Target, a ChsH2 C-terminal OB-fold domain-containing protein from Pseudomonadota: MHHGPEQQWRDGLAQGRFLLQRDPETGLCRFPPRVTRDGTIDWVEAAGTGTVYSVTVVRQRPPEADYNVVLVDLDEGPRVMSRVDGVAPDAVTIGMRVRMTIGAIDGSPAALFLPESHAG

Starting binder, a nanobody: QVQLQESGGGLVQAGGSLRLSCTTSGRTSSIRLLSWFRQAPGEEREFVGAILWIGGSAYYADSVKGRFTISRDNAKNTFYLQMNSLKTEDTAVYYCAAHAPIPGYGFLGFDEYWGQGTQVTVSS

The predicted pose of the binder on its target:
């Protein structure tokens, strides 16, 4: 039977692809996708690079570690909410260049960010 | 579905203080992030600071750190920008924004809501 848009997106993520919806009239990208009149989505793969637009820090009680919450402007235009790993939570700054990393958290595909110059 | 209303703007002398309010209404239960931005004439909108809807510490742009404080009144669905030691370069229209994660899609999507803005003018 039919896989809905979220399952299509999640299948892409499982293959290491972050999918965006392209508007066929303007060519501009959107995330998350909207329902279309004909039920189809014109998917395009994001490069995964972007720029931090805003940041704050979630403070947690030990032993849970603090983490940041960021809004990231992807180079294709869409803004996403995520976090930047690989640095201290307080080291993330507005305008920082970041690159998406797609892996697994608890057996499920997940999308987070690293500083673009992260050595790995 | 979420409506934001700023208030508290006005004219103030350099060195003075103002407190801006942002009241949220509508379907506010999904809001994660509350932010203040500002825009001076001829400039791009500039991030001022942000706080989590629940339990968060505030983060501030370097240009306002130490002078501005963001706080919340959970019972009133309102958050505030306390602006102290105001400078003429703080003159701008101030906007509040709310970001509400959308379930699904790895929670990377969100709805974004903006208020209409309130003018702050700092005279020397």
């Amino acid at each position: 039977m039919h896989h809905g848009p979220e399952q299509q997106w999640r299948d892409g993520l499982a293959q290491g692809r972050f999918l965006l919806q392209r508007d066929p009239e303007t060519g501009l990208c959107r995330f998350p996708p909207r329902v279309t009149r004909d039920g189809t989505i014109d998917w395009v793969e994001a490069a995964g690079t972007g720029t931090v637009y805003s940041v704050t820090v979630v403070r947690q009680r030990p032993p849970e570690a603090d983490y940041n919450v960021v809004l990231v402007d992807l180079d294709e235009g869409p803004r996403v909410m995520s976090r930047v790993d690989g640095v201290a939570p307080d080291a993330v700054t507005i305008g920082m260049r970041v690159r998406m990393t797609i892996g697994a958290i608890d057996g499920s595909p997940a999308a987070l960010f690293l500083p673009e110059s992260h050595a790995g | 579905q979420v409506q934001l209303q700023e208030s508290g703007g006005g004219l103030v002398q350099a060195g003075g203080s103002l407190r801006l309010s942002c009241t949220t209404s509508g379907r506010t239960s999904s809001i994660r992030l509350l932010s203040w931005f500002r825009q001076a004439p001829g400039e791009e909108r500039e991030f001022v600071g942000a706080i989590l809807w629940i339990g968060g510490s505030a983060y501030y742009a370097d240009s306002v750190k130490g002078r501005f404080t963001i706080s919340r009144d959970n019972a009133k669905n309102t958050f505030y920008l306390q602006m102290n030691s105001l400078k003429t370069e703080d003159t701008a229209v101030y906007y509040c924004a709310a970001h509400a994660p959308i379930p699904g899609y790895g929670f990377l999507g969100f709805d974004e809501y903006w208020g209409q803005g309130t003018q702050v003018t700092v005279s020397s």

The site spans a sheet of target strands, including Y53 to R59, V69, L71 and R79 to M81, and a neighboring patch where a helix bearing E6 and W9 meets the F31 to P33 loop. The nanobody lays CDR1, CDR2 and part of its framework against the sheet, while CDR3 reaches both the sheet and the patch.

All structures and outcomes here are computed predictions, and none was measured in a laboratory. Numbering is sequential along each chain, with no antibody scheme, and residues belong to the binder unless marked as the target's. Each mutant is made from, and compared with, the best design so far, called the reference.

## Mutant 1: I51S

I51, in CDR2, has no stable contact with the target. With serine in its place, predicted affinity rises, and this mutant becomes the reference. S51 only grazes target T56, so direct contacts do not explain the gain. A smaller side chain may help the surrounding CDR2 strand settle against the target.

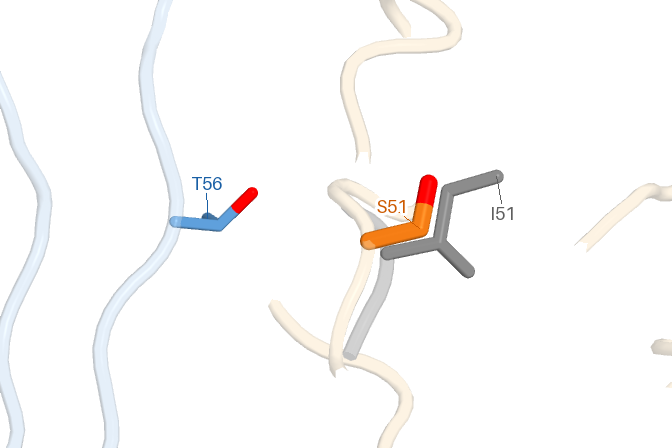
I51S beside target T56, with the old side chain in gray, the new one in orange and the target in blue. In every panel, a dashed line is a polar contact in that particular model; only those that persist from model to model count as bonds in the text.

## Mutant 2: P101G, I102L, Y105L

In CDR3, P101 rests on target M81 and I102 on target P32. Y105 nestles among target P5, E6, W9, F31, P32 and P33, hydrogen bonding to that glutamate.

Predicted affinity falls sharply, and the binder has no reliable placement. Losing the well-surrounded aromatic ring is a plausible cause, though trading rigid proline for flexible glycine could also unsettle the loop.

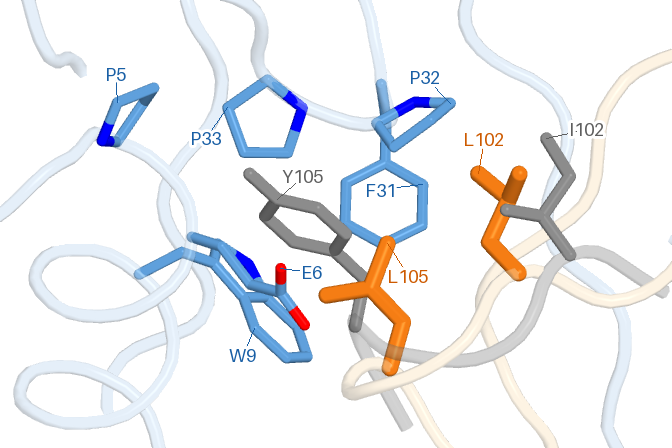
Y105L and I102L with target P5, E6, W9 and F31 to P33.

## Mutant 3: S51P

S51, which brushes target T56, becomes proline. Predicted affinity falls, so serine stays. P51 keeps the faint contact and L33 gains one with target T56, but L52 leaves target V58 and E112 loses its salt bridge to target R79. Proline's constrained backbone may distort the strand and shift how the binder sits.

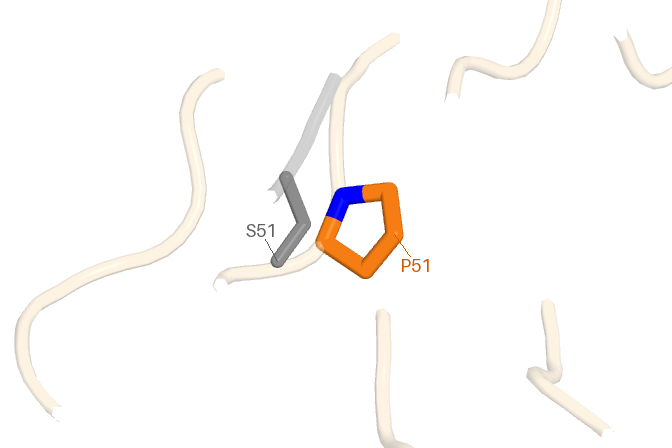
S51P, with the old binder laid onto the new pose.

## Mutant 4: L33Y

In the reference, L33 of CDR1 lies against target V69, L71 and M81. Tyrosine raises predicted affinity and is carried forward.

Y33 covers target S54, V55, T56, V69 and L71, and hydrogen bonds to target S54 and the backbone of target V55. L52 reaches target V69 and S57 pairs its backbone with target V57, although R32 and P101 lose contacts. Tyrosine probably helps here by offering a ring to the nonpolar side chains and a hydroxyl to the polar groups beside them.

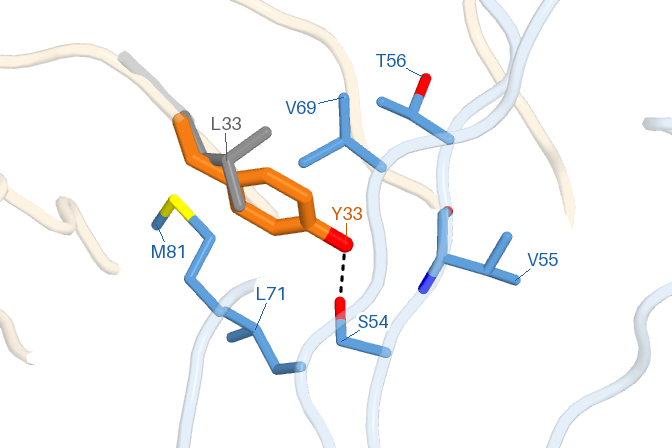
L33Y with target S54 to T56, V69, L71 and M81.

## Mutant 5: Y33L, Y105F

Two tyrosines are replaced: Y33, bonded to target S54 and V55, and Y105, lodged between the target's helix and loop. The result is a fall in predicted affinity.

L33 returns to purely nonpolar contacts, and the recent gains at L52 and S57 disappear. F105 keeps the ring's packing but loses the hydrogen bond to the backbone of target E6. This pair alone cannot show which loss matters.

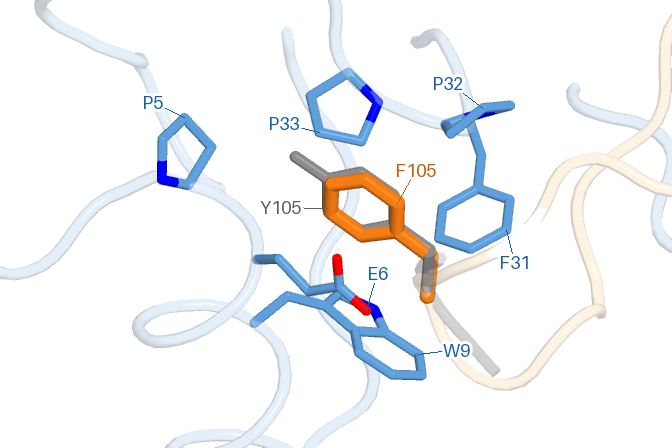
Y105F with target P5, E6, W9 and F31 to P33.

## Mutant 6: A50V, G104L, G106L

The backbone of A50 in CDR2 hydrogen bonds to target T56. Flanking Y105, G104 skims target E6, and G106 skims target W9 and R10.

Predicted affinity drops steeply, leaving no trustworthy model of the complex. All three substitutions add bulk, so crowding is possible, and CDR3 may need glycine's backbone freedom to position Y105.

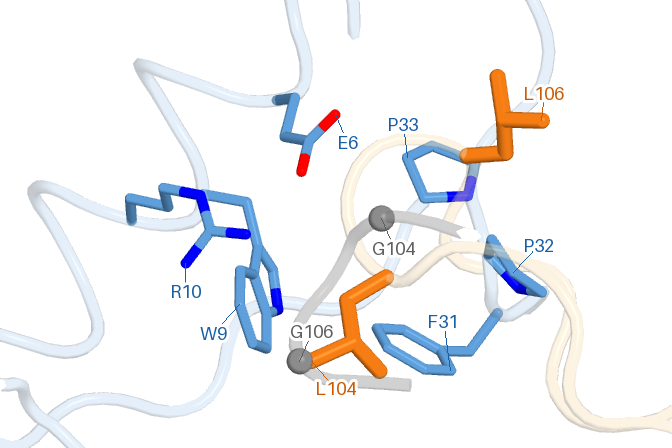
G104L and G106L laid onto the reference pose, with target E6, W9, R10 and F31 to P33.

## Mutant 7: E112G

E112, late in CDR3, forms a salt bridge with target R79. Removing its side chain brings a large fall in predicted affinity, and the binding pose becomes uncertain. As a lone substitution, this shows that the position matters. The lost charge pair probably contributes, perhaps along with extra flexibility at the base of the loop.

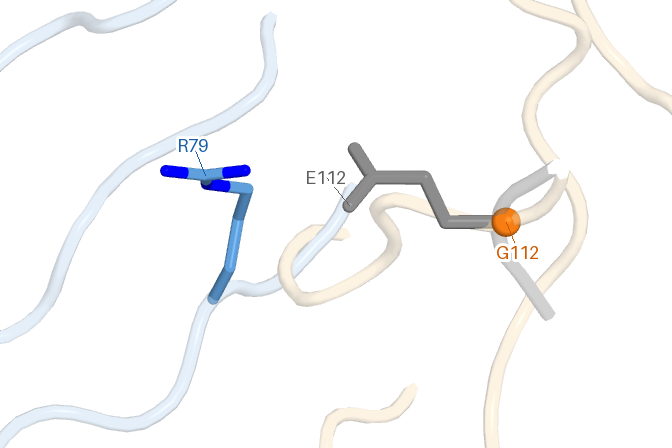
E112G laid onto the reference pose, with target R79.

## Mutant 8: Y105F

This substitution removes only the hydroxyl of Y105, which bonds to the backbone of target E6. Predicted affinity holds about level, and the reference keeps tyrosine.

F105 loses that bond but packs against the same target residues. The ring therefore seems to do most of the work, which points to Y33L as the likelier cause of the fall in mutant 5.

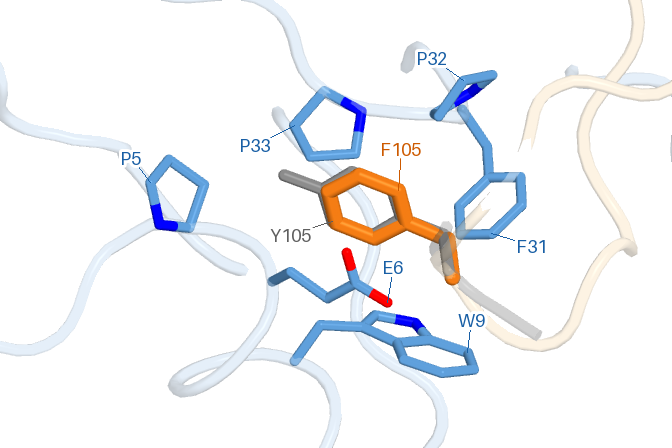
Y105F among target P5, E6, W9 and F31 to P33.

## Mutant 9: S51I, Y105L

S51, in light contact with target T56, reverts to isoleucine, while Y105, beside target W9 and F31, becomes leucine. Predicted affinity falls far, and no dependable pose emerges.

Undoing I51S probably costs something, but the starting design docks with isoleucine there. Suspicion thus rests on L105, which lacks a flat aromatic face to set against the target's rings.

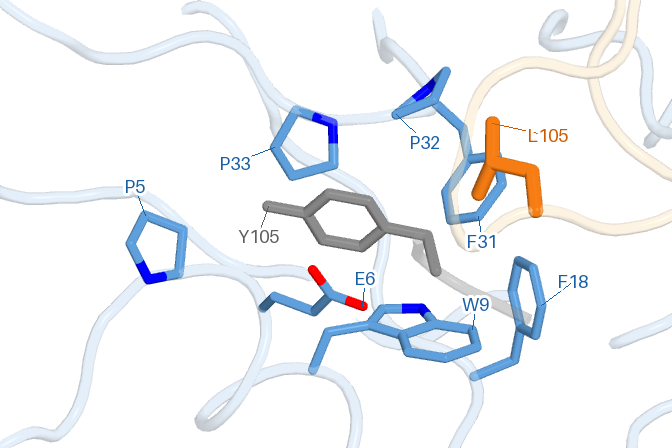
Y105L laid onto the reference pose, with target residues including W9, F18 and F31.

## Mutant 10: Y33F, G104E, E112R

Y33 hydrogen bonds to target S54 and V55, G104 lies near target E6, and E112 pairs with target R79. Together the substitutions lower predicted affinity greatly, and the new contacts cannot be read reliably.

Charge repulsion is a reasonable guess, since R112 would face an arginine and E104 a glutamate. F33 also lacks the bonding hydroxyl, and the effects cannot be separated.

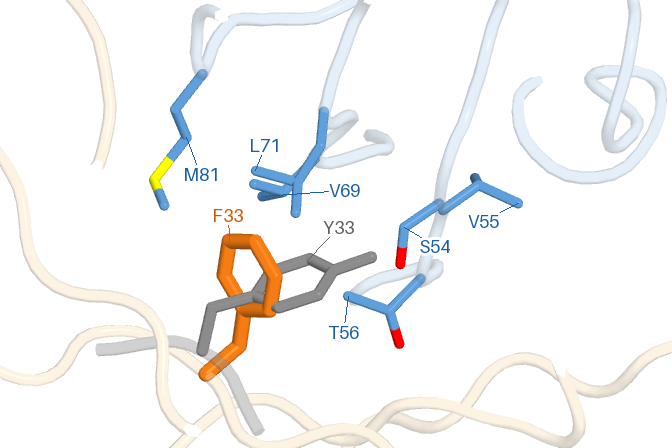
Y33F laid onto the reference pose, with target S54 to T56, V69, L71 and M81.

## Mutant 11: S57E

S57 in CDR2 uses its backbone to hydrogen bond with target T56 and V57. With glutamate, predicted affinity falls.

The contacts do not account for this: E57 keeps both bonds and adds packing and a salt bridge with target R59. An exposed charge pair may not repay the cost of ordering and partly desolvating two long side chains.

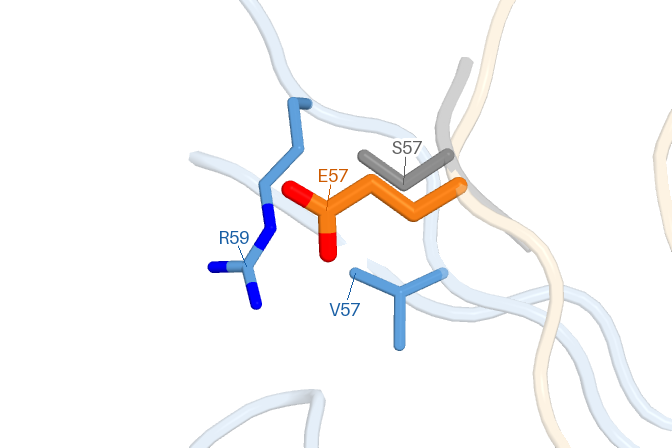
S57E with target V57 and R59.

## Mutant 12: L52I, G56N

In CDR2, L52 sits on target T56, V58 and V69, while G56 has only glancing contact with target V57 to R59. Predicted affinity rises, and both substitutions enter the reference.

I52 retains only target V58, but N56 packs against target R59 and pairs backbones with it. A58 takes over the bonds to target T56 and V57 from S57, which now leans on target V58. Better pairing along the target strand may explain the gain, though neither substitution is tested alone.

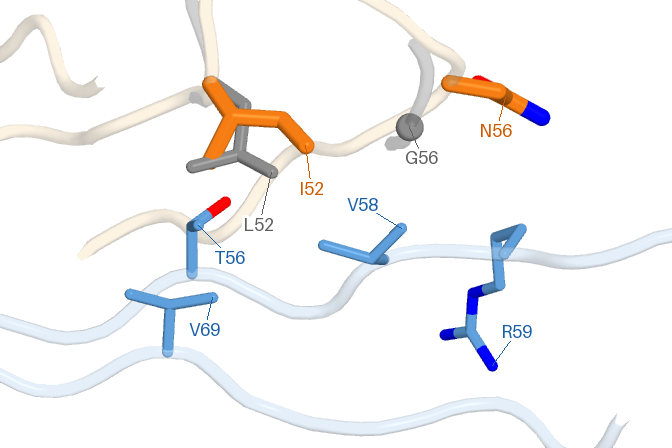
L52I and G56N with target T56, V58, R59 and V69.

## Mutant 13: W53R, G104A, F107P

W53 in CDR2 has no persistent target contact, and in CDR3, G104 and F107 just reach target E6 and M81, respectively. Predicted affinity is essentially unchanged, so the reference stands.

R53 and P107 remain peripheral. A104 packs against target E6 and bonds through its backbone to target R10, while Y105 and L108 shed some contacts. These gains and losses may cancel.

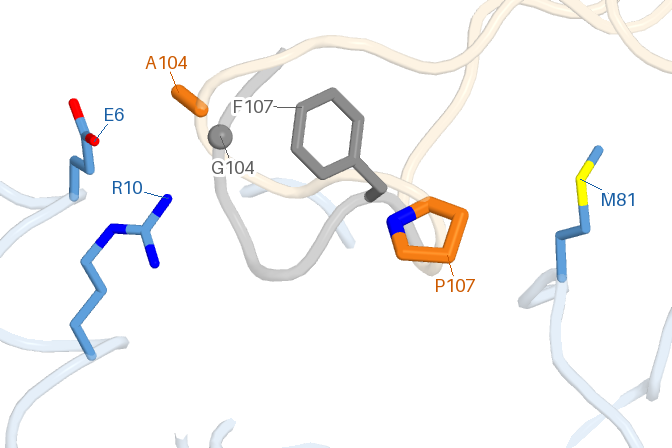
G104A and F107P with target E6, R10 and M81.

## Mutant 14: S35D, Y105V, F107T

S35 in CDR1 lightly touches target S54, Y105 fills the patch around target W9, and F107 grazes target M81. A steep fall in predicted affinity follows, with no convincing pose.

Valine is probably too short to replace the ring at 105. Aspartate at 35 could add a further penalty by burying a charge near the interface.

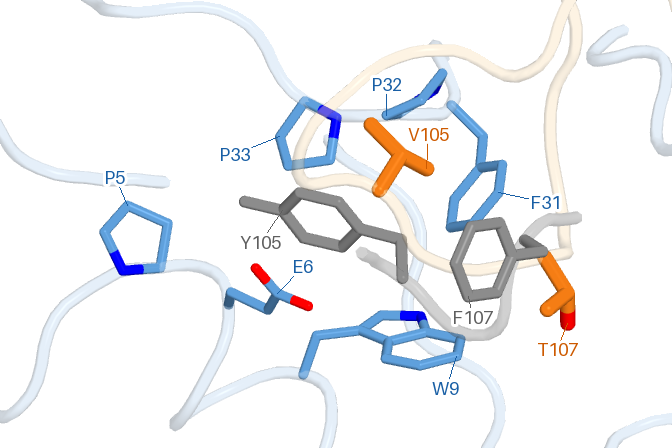
Y105V and F107T laid onto the reference pose, with target P5, E6, W9 and F31 to P33.

## Mutant 15: Y33L, S51I, Y105F

Here Y33 bonds to target S54 and V55, S51 borders target T56, and Y105 bonds to target E6. Predicted affinity falls heavily.

L33 and F105 still pack but lose their side-chain hydrogen bonds, and I51 stays marginal. CDR2 also loosens: N56 loses its bond to target R59, S57 its contact with target V58, and A58 its bond to target T56. Since Y105F alone is neutral in mutant 8, the two reversions are the likelier cause.

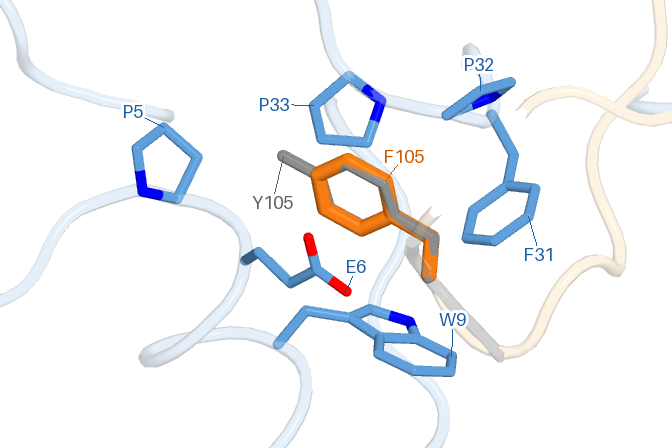
Y105F beside target P5, E6, W9 and F31 to P33.

## Mutant 16: A58Y, Y105K

The backbone of A58 bonds to target T56 and V57, and Y105 lies among the target's aromatic and proline rings. Predicted affinity plunges, and the binder cannot be placed with confidence.

Lysine would bring a charge into a largely nonpolar patch, despite nearby target E6. Tyrosine at 58 might also disturb the strand pairing.

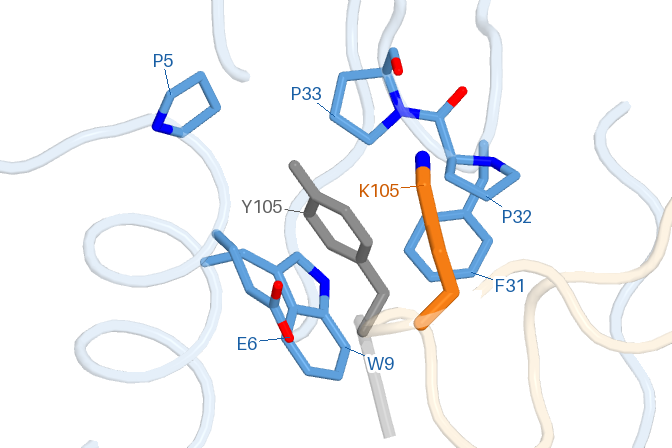
Y105K laid onto the reference pose, with target P5, E6, W9 and F31 to P33.

## Mutant 17: I52L, W53R, G109A

I52 touches target V58, W53 has no lasting target partner, and G109 in CDR3 skirts target F31 and P32. Predicted affinity rises, making this the reference.

L52 regains target T56 and V69, and A109 packs against target F31 and P32. R53 stays off the interface, while N56 and Y105 give up some contacts. Closer nonpolar packing at 52, 109 or both is the likely benefit.

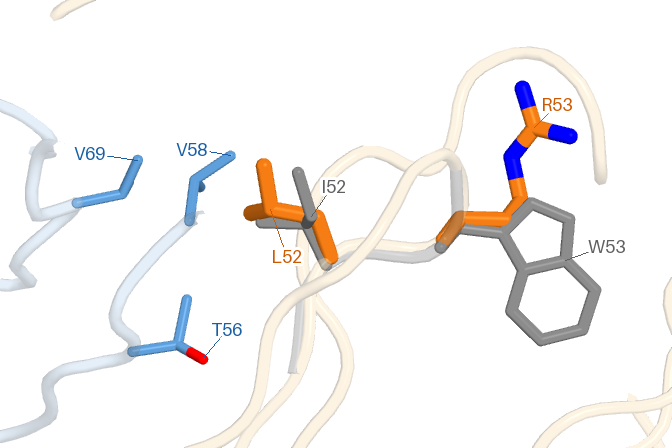
I52L and W53R with target T56, V58 and V69.

## Mutant 18: Y33L

Y33 now spans target S54 to T56, V69, L71 and M81, with its hydrogen bonds intact. Leucine leaves predicted affinity about the same, and the reference retains tyrosine.

L33 packs against target T56, L71 and M81 without those bonds. Tyrosine's advantage apparently depends on context, and the changes accumulated in CDR2 and CDR3 may now hold the pose without it.

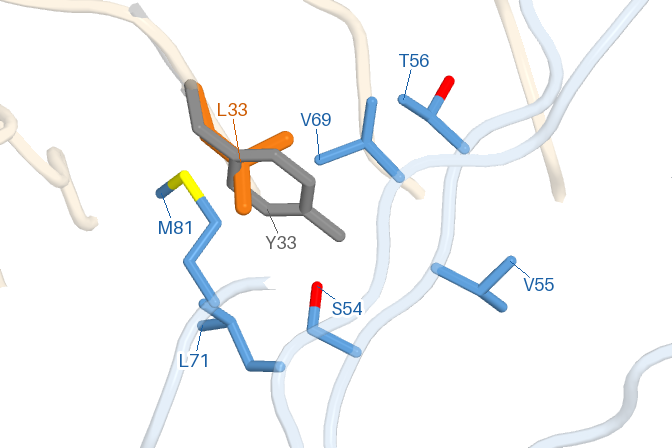
Y33L with target S54 to T56, V69, L71 and M81.

## What the target wants

The best design is mutant 17, which carries L33Y, I51S, W53R, G56N and G109A and has a far higher predicted affinity than the start.

Its sequence: QVQLQESGGGLVQAGGSLRLSCTTSGRTSSIRYLSWFRQAPGEEREFVGASLRIGNSAYYADSVKGRFTISRDNAKNTFYLQMNSLKTEDTAVYYCAAHAPIPGYGFLAFDEYWGQGTQVTVSS

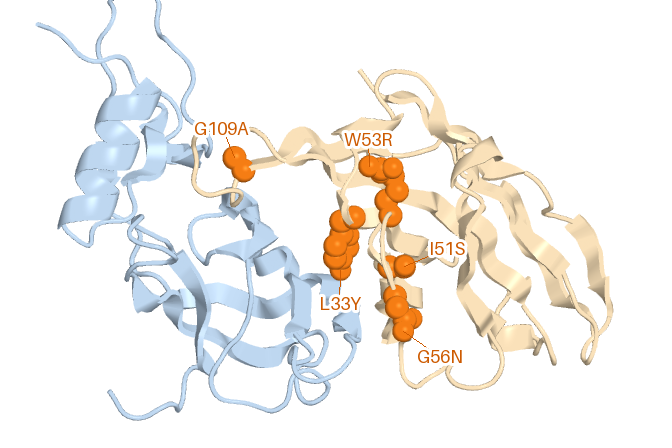
The final complex, with the target in pale blue, the binder in pale orange and side chains that differ from the start as orange spheres.

In CDR3, the predictions favor an aromatic ring at 105, tyrosine or phenylalanine, against target W9 and F31 to P33, and glutamate at 112 opposite target R79. Alanine fits at 109. L108 and F110 supply broad nonpolar packing, and framework F37 and F47 rest on the sheet, though these four are never varied.

Along the sheet, the predictions favor serine over isoleucine or proline at 51, and a CDR2 backbone paired with target T56 to R59, as seen with L52, N56, S57 and A58. Tyrosine at 33 suits the mixed polar and nonpolar surface, although leucine matches it in the final background.

They argue directly against glycine at 112, proline at 51 and glutamate at 57, despite the last one's added salt bridge. Nonaromatic residues at 105, large side chains at 104 or 106, and a positive charge at 112 also look best avoided, though that evidence comes only from mutants with several substitutions.